Target, a bacterial DUF4188 domain-containing protein: MVIPMPPIDPRRMSARIEGDFVVFLIGLRINAWHKPQKWFPALMAMPRMLQELAARPVEETGFLGHNGLNRHCIVQYWRSFDHLESYARAPDRSHFPAWTAFNARMKDSRGDVGIWHETYLVRAGDFEAIYSGMPPYGLGRVAERVPATGSRNAARGRLRTTAPTRD

Starting design, a 76-residue minibinder: EDEFIFNLFFGSPEDFKEVVEELEESGQLELLKETLKEHYEALEEGDTEGFEDFDEEDIKEFYEFLKEFIRILEEF

Computed backbone of the complex, before any changes:
Amino acid sequence: MVIPMPPIDPRRMSARIEGDFVVFLIGLRINAWHKPQKWFPALMAMPRMLQELAARPVEETGFLGHNGLNRHCIVQYWRSFDHLESYARAPDRSHFPAWTAFNARMKDSRGDVGIWHETYLVRAGDFEAIYSGMPPYGLGRVAERVPATGSRNAARGRLRTTAPTRD
Amino acid sequence: EDEFIFNLFFGSPEDFKEVVEELEESGQLELLKETLKEHYEALEEGDTEGFEDFDEEDIKEFYEFLKEFIRILEEF
């Protein structure tokens, strides 16, 4: 009789995803906790952004999904940078009002709230992932999970290309 | 009851306890509690000084957030 476990896969699993994609790391840090009027709008922008994206099909947004890594970092996976940029620059405020409001407020934060992001453009095959005893996590939440056997047993084999382009 | 904010920003209940512990160890926990109560009481009286950046919807959301966050923090 054991404590219920999260749904995990005890096997060594890797991830497979076709084509190019984008890894977008974004987060915030509350630096001045005693100024909730400064950090509350920034805090709400994250769930509102995810709600806005979830309300639309992936074919329109290019948003493949996300995973909360810690309280300062959410990783998002996008089909392309054009999709991410279109979200960030959407002129229709009814679609993405949270991001627009967030950017306007951060101009005057003066370090009371820290924000950051990093964007990585991934060419098809230029990644490797391994999970053991994990629930769906990271890229494995949005990509097909496959057993890490045969050529996928080691990291170099999971990196599908050592010659990324011929021409 | 809306746990969405806590899951996304504060993570698990263990993560939230760690945040509270950090605030207590740094001496910020009581200042935070006092500040939340001051903002809550001001908004109950209709005093929006200091919230000129908030539109009406933001003020409503902030008021409900303050009420819930104060309630949760009183458990510590």
């Amino acid at each position: 009789m054991v404590i219920p476990m999260p749904p995990i896969d005890p096997r060594r699993m890797s991830a497979r995803i076709e084509g190019d994609f984008v890894v977008f790391l974004i987060g915030l840090r509350i630096n001045a906790w005693h100024k909730p009027q400064k950090w509350f709008p920034a805090l709400m922008a994250m769930p509102r952004m995810l709600q806005e994206l979830a309300a639309r099909p992936v074919e329109e947004t290019g948003f493949l999904g996300h995973n909360g890594l810690n309280r300062h970092c959410i990783v998002q996976y996008w089909r392309s940078f054009d999709h991410l940029e279109s979200y960030a620059r959407a002129p229709d405020r009814s679609h993405f009002p949270a991001w627009t409001a967030f950017n306007a407020r951060m101009k005057d934060s003066r370090g009371d709230v820290g924000i950051w992001h990093e964007t990585y453009l991934v060419r098809a095959g230029d990644f490797e992932a391994i999970y053991s005893g994990m629930p769906p996590y990271g890229l494995g939440r949005v990509a097909e999970r496959v057993p890490a056997t045969g050529s996928r047993n080691a990291a170099r084999g999971r990196l599908r290309t050592t010659a990324p382009t011929r021409d | 009851e809306d746990e969405f904010i806590f899951n996304l920003f504060f993570g698990s209940p263990e993560d939230f306890k760690e945040v509270v512990e950090e605030l207590e160890e740094s001496g910020q926990l009581e200042l935070l509690k006092e500040t939340l109560k001051e903002h809550y009481e001001a908004l109950e009286e209709g005093d929006t000084e200091g919230f000129e950046d908030f539109d009406e919807e933001d003020i409503k959301e902030f008021y409900e957030f303050l009420k819930e966050f104060i309630r949760i923090l009183e458990e510590f």

The target site comprised a loop bearing Trp33 and His34, a helical stretch from Pro36 to Arg48, and nearby residues including Leu69 to Arg71, Ile74 and Arg105. All structures and binding outcomes were computed, not measured. Every substitution was made in the binder, starting from the best design so far, the incumbent.

## Step 1

Glutamine 28 to leucine was paired with phenylalanine 62 to glutamate. Gln28 had grazed target Trp33, and Phe62 had packed against target Pro36 and Phe40. The pair made for a far worse predicted binder. No reliable pose emerged, possibly because a charge suited that nonpolar patch poorly.

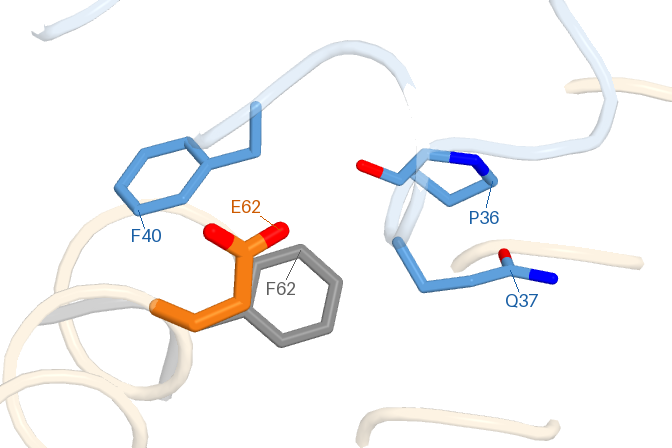
Phenylalanine 62 to glutamate, overlaid on the earlier pose near Pro36, Gln37 and Phe40, with the old side chain gray, the new orange and target residues blue. The close-ups each come from a single predicted structure, whose polar contacts are dashed; the text counts only contacts that most of the models share.

## Step 2

Phenylalanine 4 to leucine, phenylalanine 10 to tyrosine and phenylalanine 65 to isoleucine altered rings that had touched target Pro47, Trp33, and Trp39 with Phe40, respectively. Afterward, predicted binding was far weaker. The pose was uncertain, and no single substitution could be blamed.

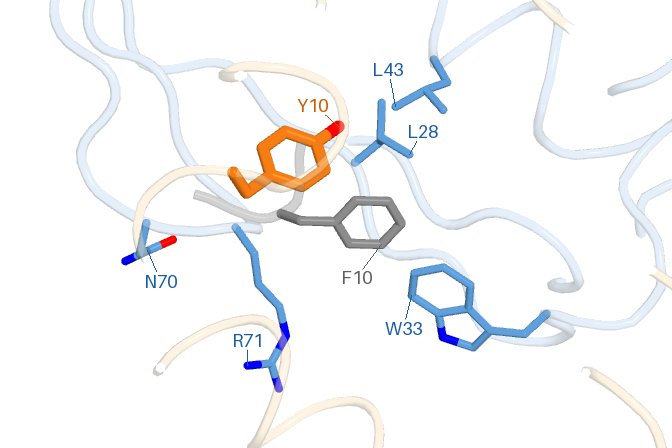
Phenylalanine 10 to tyrosine, near target Trp33, Leu43 and Arg71.

## Step 3

Phenylalanine 54 to asparagine accompanied phenylalanine 65 to alanine. Phe54 had rested on target Gln37 and Pro41, and Phe65 on target Trp39 and Phe40. Computationally, the variant bound unfavorably compared with the incumbent. Asn54 only brushed the target and Ala65 reached Phe40 alone, suggesting lost nonpolar packing.

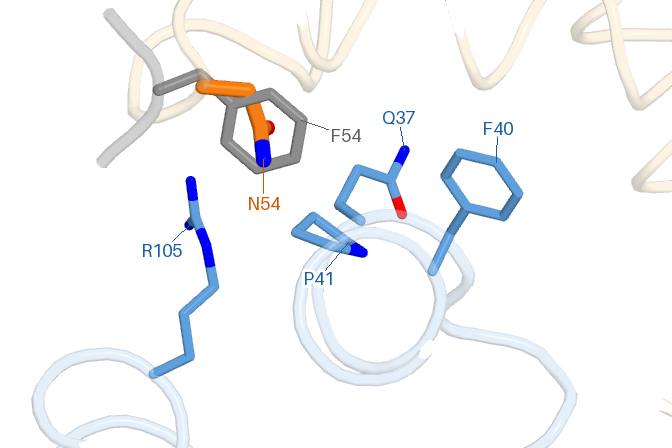
Phenylalanine 54 to asparagine, near target Gln37, Pro41 and Arg105.

## Step 4

This step combined phenylalanine 9 to aspartate, glutamate 61 to tyrosine and phenylalanine 65 to tryptophan. Phe9 had contacted target Leu28, Ile30 and Leu43, Glu61 had touched target Phe40 and salt-bridged Arg48, and Phe65 had covered target Trp39 and Phe40. Relative to the incumbent, the modeled association weakened greatly. No dependable pose was found; placing aspartate among aliphatic side chains was one plausible cause.

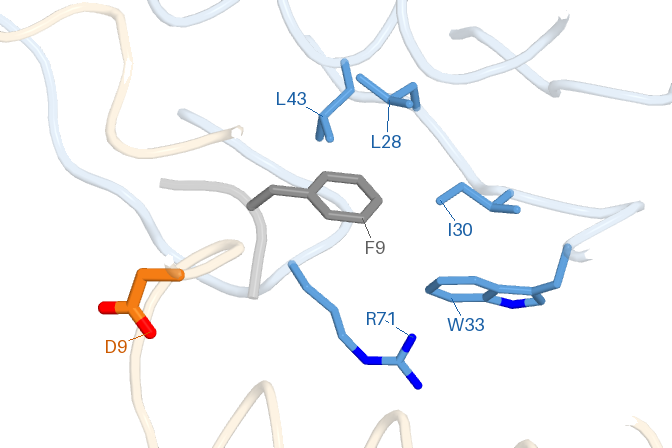
Phenylalanine 9 to aspartate, overlaid on the earlier pose near target Leu28, Ile30 and Leu43.

## Step 5

Phenylalanine 9 to leucine, phenylalanine 10 to histidine and phenylalanine 62 to methionine replaced rings lying on the target's Leu28, Ile30 and Leu43, its Trp33, and its Pro36 and Phe40, respectively. The result was a predicted loss of affinity. The pose shifted: Leu9 kept only Leu43 of those partners, and His10 traded Trp33 for hydrogen bonds to target Asn70 and His72. Met62 kept its partners. The new polar contacts apparently did not repay the lost packing.

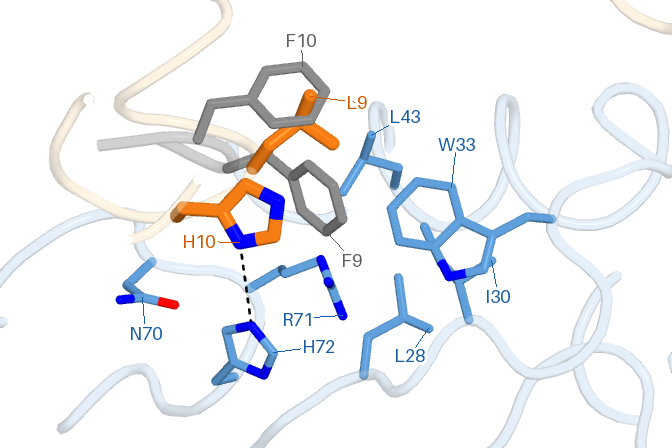
Phenylalanine 9 to leucine and phenylalanine 10 to histidine, near target Trp33, Leu43, Asn70 and His72.

## Step 6

Phenylalanine 4 to glutamate came with leucine 8 to phenylalanine. Phe4 had touched target Pro47, and Leu8 target Met46, Pro47 and Ile74. Put simply, the binder was predicted to stick more tightly, and it became the incumbent. Glu4 made no lasting contact, but Phe8 spread across target Leu43, Met46, Pro47 and Leu69 to Arg71, while binder Phe9 gained target Phe40 and Met44. The larger ring probably filled this surface better, though it was not tested alone.

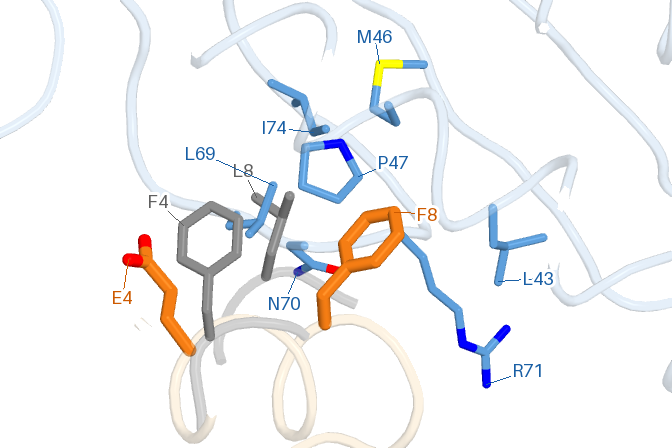
Leucine 8 to phenylalanine and phenylalanine 4 to glutamate, near target Leu43, Met46, Pro47 and Leu69.

## Step 7

The substitutions were aspartate 15 to glutamate, leucine 36 to alanine and aspartate 58 to leucine. Asp15 had lacked steady contacts, Leu36 had touched target Pro36, and Asp58 had salt-bridged target Arg48 and Arg105. Together they made for a better predicted binder and were retained. Neither Glu15 nor Ala36 engaged the target, whereas Leu58 packed against its Phe40 and Pro41. Covering nonpolar surface may have outweighed the salt bridges, which often contribute little when exposed to water.

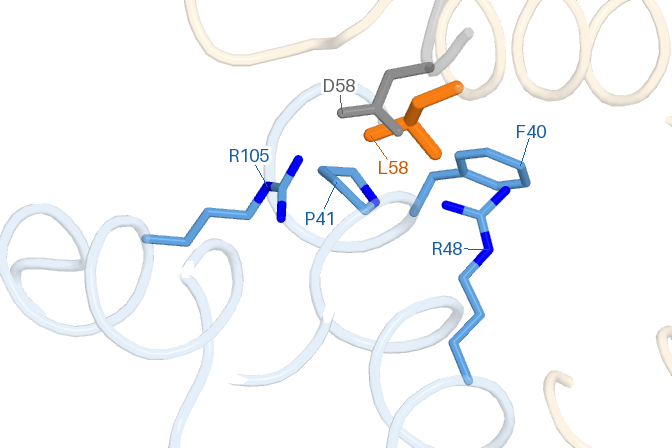
Aspartate 58 to leucine, near target Phe40, Pro41, Arg48 and Arg105.

## Step 8

Leucine 32 to methionine was paired with threonine 35 to leucine. Both original residues had touched target Pro36; Leu32 also met target His34, whose backbone Thr35 hydrogen-bonded. Following the change, predicted binding was weaker. Met32 moved to target Trp33 and Leu35 to His34, so losing the proline contacts and the hydrogen bond was a likely cost.

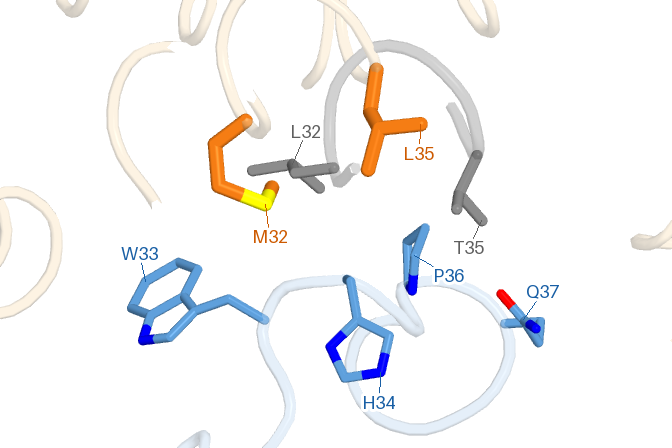
Leucine 32 to methionine and threonine 35 to leucine, near target Trp33, His34 and Pro36.

## Step 9

Phenylalanine 51 to arginine and phenylalanine 54 to lysine changed a binder loop. Phe51 had skimmed target Gln37, and Phe54 had lain against target Gln37 and Pro41. Computationally, the variant bound comparably to the incumbent, which was kept. Neither new residue held a contact, implying that these rings mattered little and that position 65 better explained step 3.

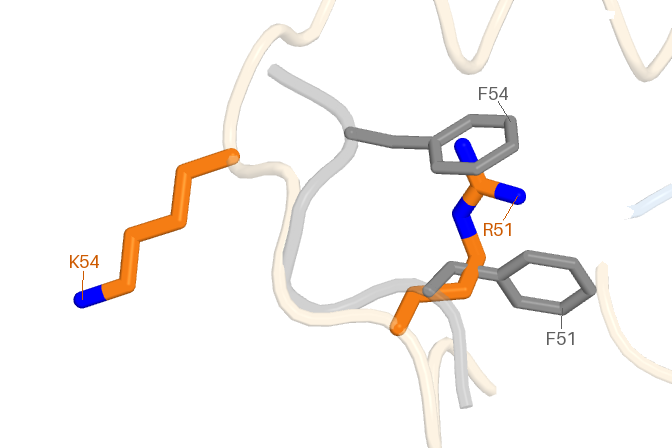
Phenylalanine 54 to lysine and phenylalanine 51 to arginine, with the old binder overlaid on the new pose and no target residue near enough to draw.

## Step 10

Leucine 32 to tyrosine accompanied glutamate 57 to valine. Leu32 had contacted target His34 and Pro36, while Glu57 had grazed target Arg48. Relative to the incumbent, the modeled association weakened. Val57 remained marginal, Tyr32 lay on target Trp33 and His34 instead of Pro36, and binder Thr35 lost its contacts. The bulkier ring may have disturbed the fit along this loop.

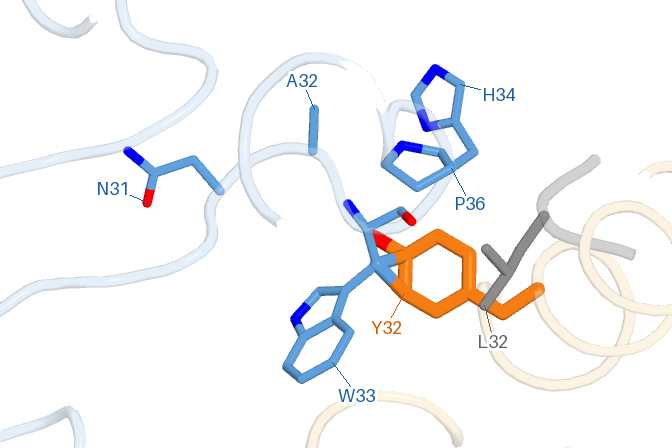
Leucine 32 to tyrosine, near target Trp33, His34 and Pro36.

## Step 11

This step combined leucine 31 to arginine, leucine 32 to methionine and leucine 58 to arginine. Leu31 had touched target His34, Leu32 target His34 and Pro36, and Leu58 target Phe40 and Pro41. Predicted affinity fell. Arg31 kept His34, but Met32 again missed Pro36, and Arg58 left Phe40 and sat near target Arg48. Both lost packing and charge repulsion could have contributed.

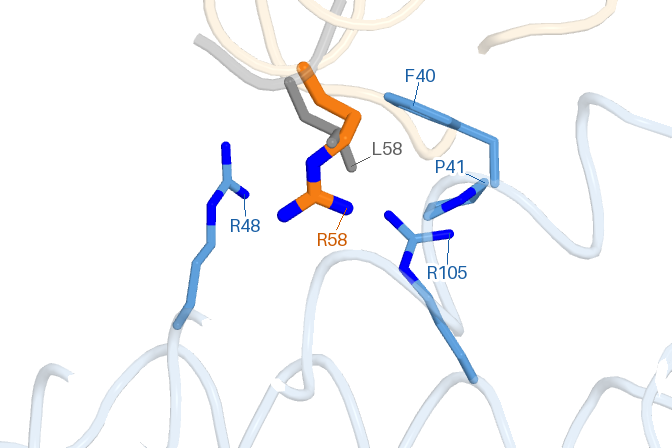
Leucine 58 to arginine, near target Phe40, Pro41, Arg48 and Arg105.

## Step 12

Glutamate 57 to lysine came with phenylalanine 62 to isoleucine. Glu57 had lightly touched target Arg48, and Phe62 had covered target Pro36, Gln37 and Phe40. The binder was predicted to stick far less tightly. Lys57 placed a positive charge beside Arg48, Ile62 lost Gln37, and binder Leu32 lost its contacts. Repulsion and a smaller, branched side chain were both plausible causes.

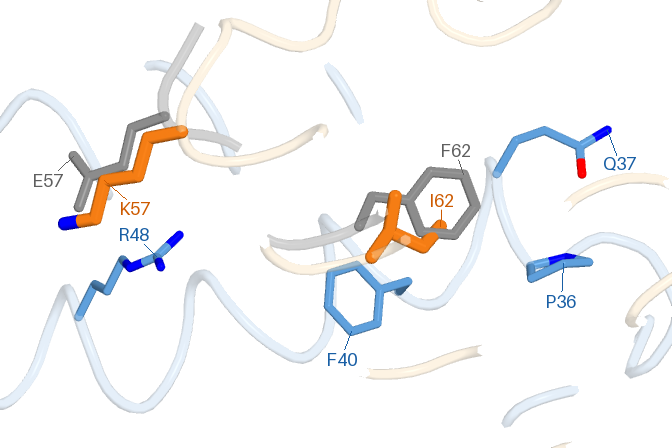
Phenylalanine 62 to isoleucine and glutamate 57 to lysine, near target Pro36, Gln37, Phe40 and Arg48.

## Step 13

Glutamate 22 to glutamine was paired with leucine 23 to isoleucine. Glu22 had no stable contact in the incumbent, and Leu23 had rested on target Trp33. The pair made for a better predicted binder and was carried forward. Contacts at both positions were unchanged, but binder Gln28 now packed against target Ala32 and Trp33 and hydrogen-bonded the Asn31 backbone. The benefit may therefore have been indirect.

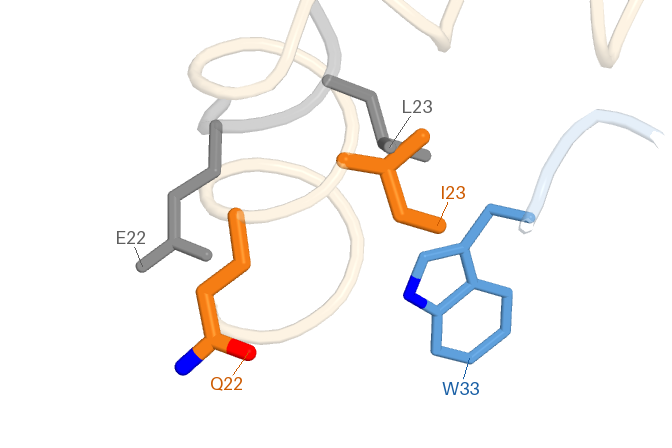
Leucine 23 to isoleucine and glutamate 22 to glutamine, near target Trp33.

## Step 14

The substitutions were asparagine 7 to arginine, glutamate 61 to methionine and phenylalanine 62 to tyrosine. Asn7 had lacked steady contacts, Glu61 had touched target Phe40 and salt-bridged Arg48, and Phe62 had covered target Pro36, Gln37 and Phe40. Afterward, predicted binding was about as strong as before, and the incumbent stood. Arg7 stayed free, Met61 packed against target Phe40 and Met44, and binder Asp55 took over the salt bridge. Tyr62 kept Pro36 and Phe40 and hydrogen-bonded the Gln37 backbone, suggesting that either ring could serve.

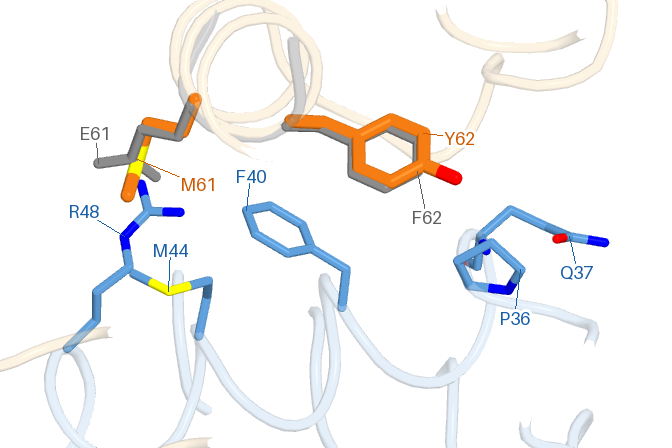
Phenylalanine 62 to tyrosine and glutamate 61 to methionine, near target Gln37, Phe40, Met44 and Arg48.

## Step 15

Glutamine 22 to glutamate and isoleucine 23 to leucine reversed step 13, alongside leucine 32 to alanine. Gln22 had held no contact, Ile23 had touched target Trp33, and Leu32 target His34 and Pro36. Computationally, the variant bound very unfavorably compared with the incumbent. Glu22 salt-bridged target Arg71 and Leu23 kept Trp33, but Ala32 scarcely reached the target and binder Gln28 lost its hydrogen bonds to His34. The truncation and the reversal probably loosened the hold on this loop, in unknown proportions.

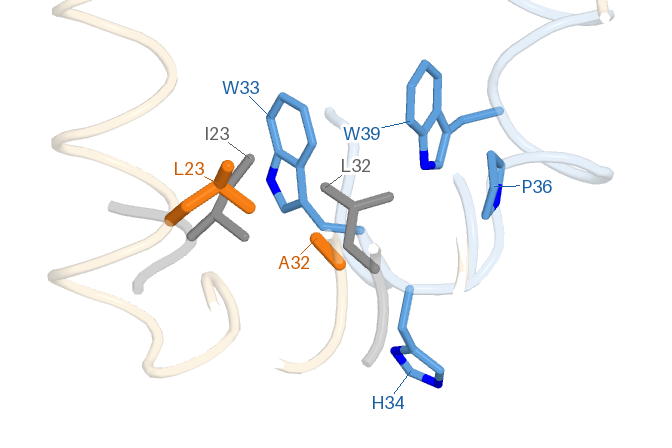
Leucine 32 to alanine and isoleucine 23 to leucine, near target Trp33, His34 and Pro36.

## Final design and target preferences

The best design carried the substitutions of steps 6, 7 and 13 and was predicted to bind far better than the start: EDEEIFNFFFGSPEEFKEVVEQIEESGQLELLKETAKEHYEALEEGDTEGFEDFDEELIKEFYEFLKEFIRILEEF

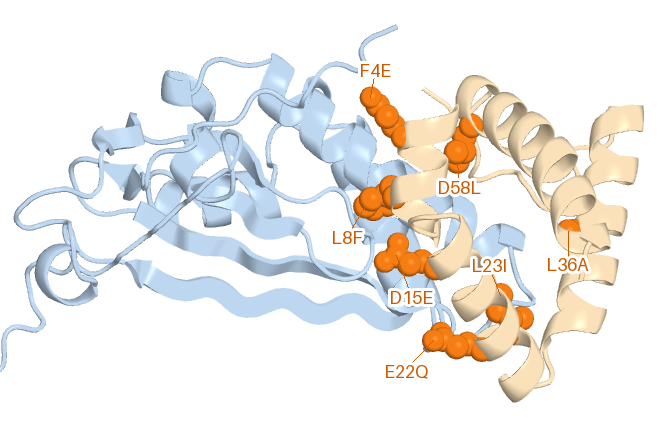
The final complex, with the target pale blue, the binder pale orange and side chains differing from the start as orange spheres.

The predictions favored broad nonpolar coverage of the target, although no substitution was tested alone. Binder Phe8 and Phe9 lay around target Leu43, Phe10 on target Trp33 and Trp39, and Phe65 on target Trp39 and Phe40. Position 62 appeared to need an aromatic ring over target Pro36 and Phe40, and position 58 suited leucine against target Phe40 and Pro41.

Along the target's Asn31 to Pro36 stretch, the models favored binder Ile23, the hydrogen bonds of Gln28 and Thr35, and leucine at 32, where every replacement lost Pro36 and came with weaker predicted binding. The binder's rings at 4, 51 and 54 seemed dispensable. The predictions argued against acidic residues at binder positions 9 and 62, replacing Phe65, and positive charges at 57 or 58, beside target Arg48.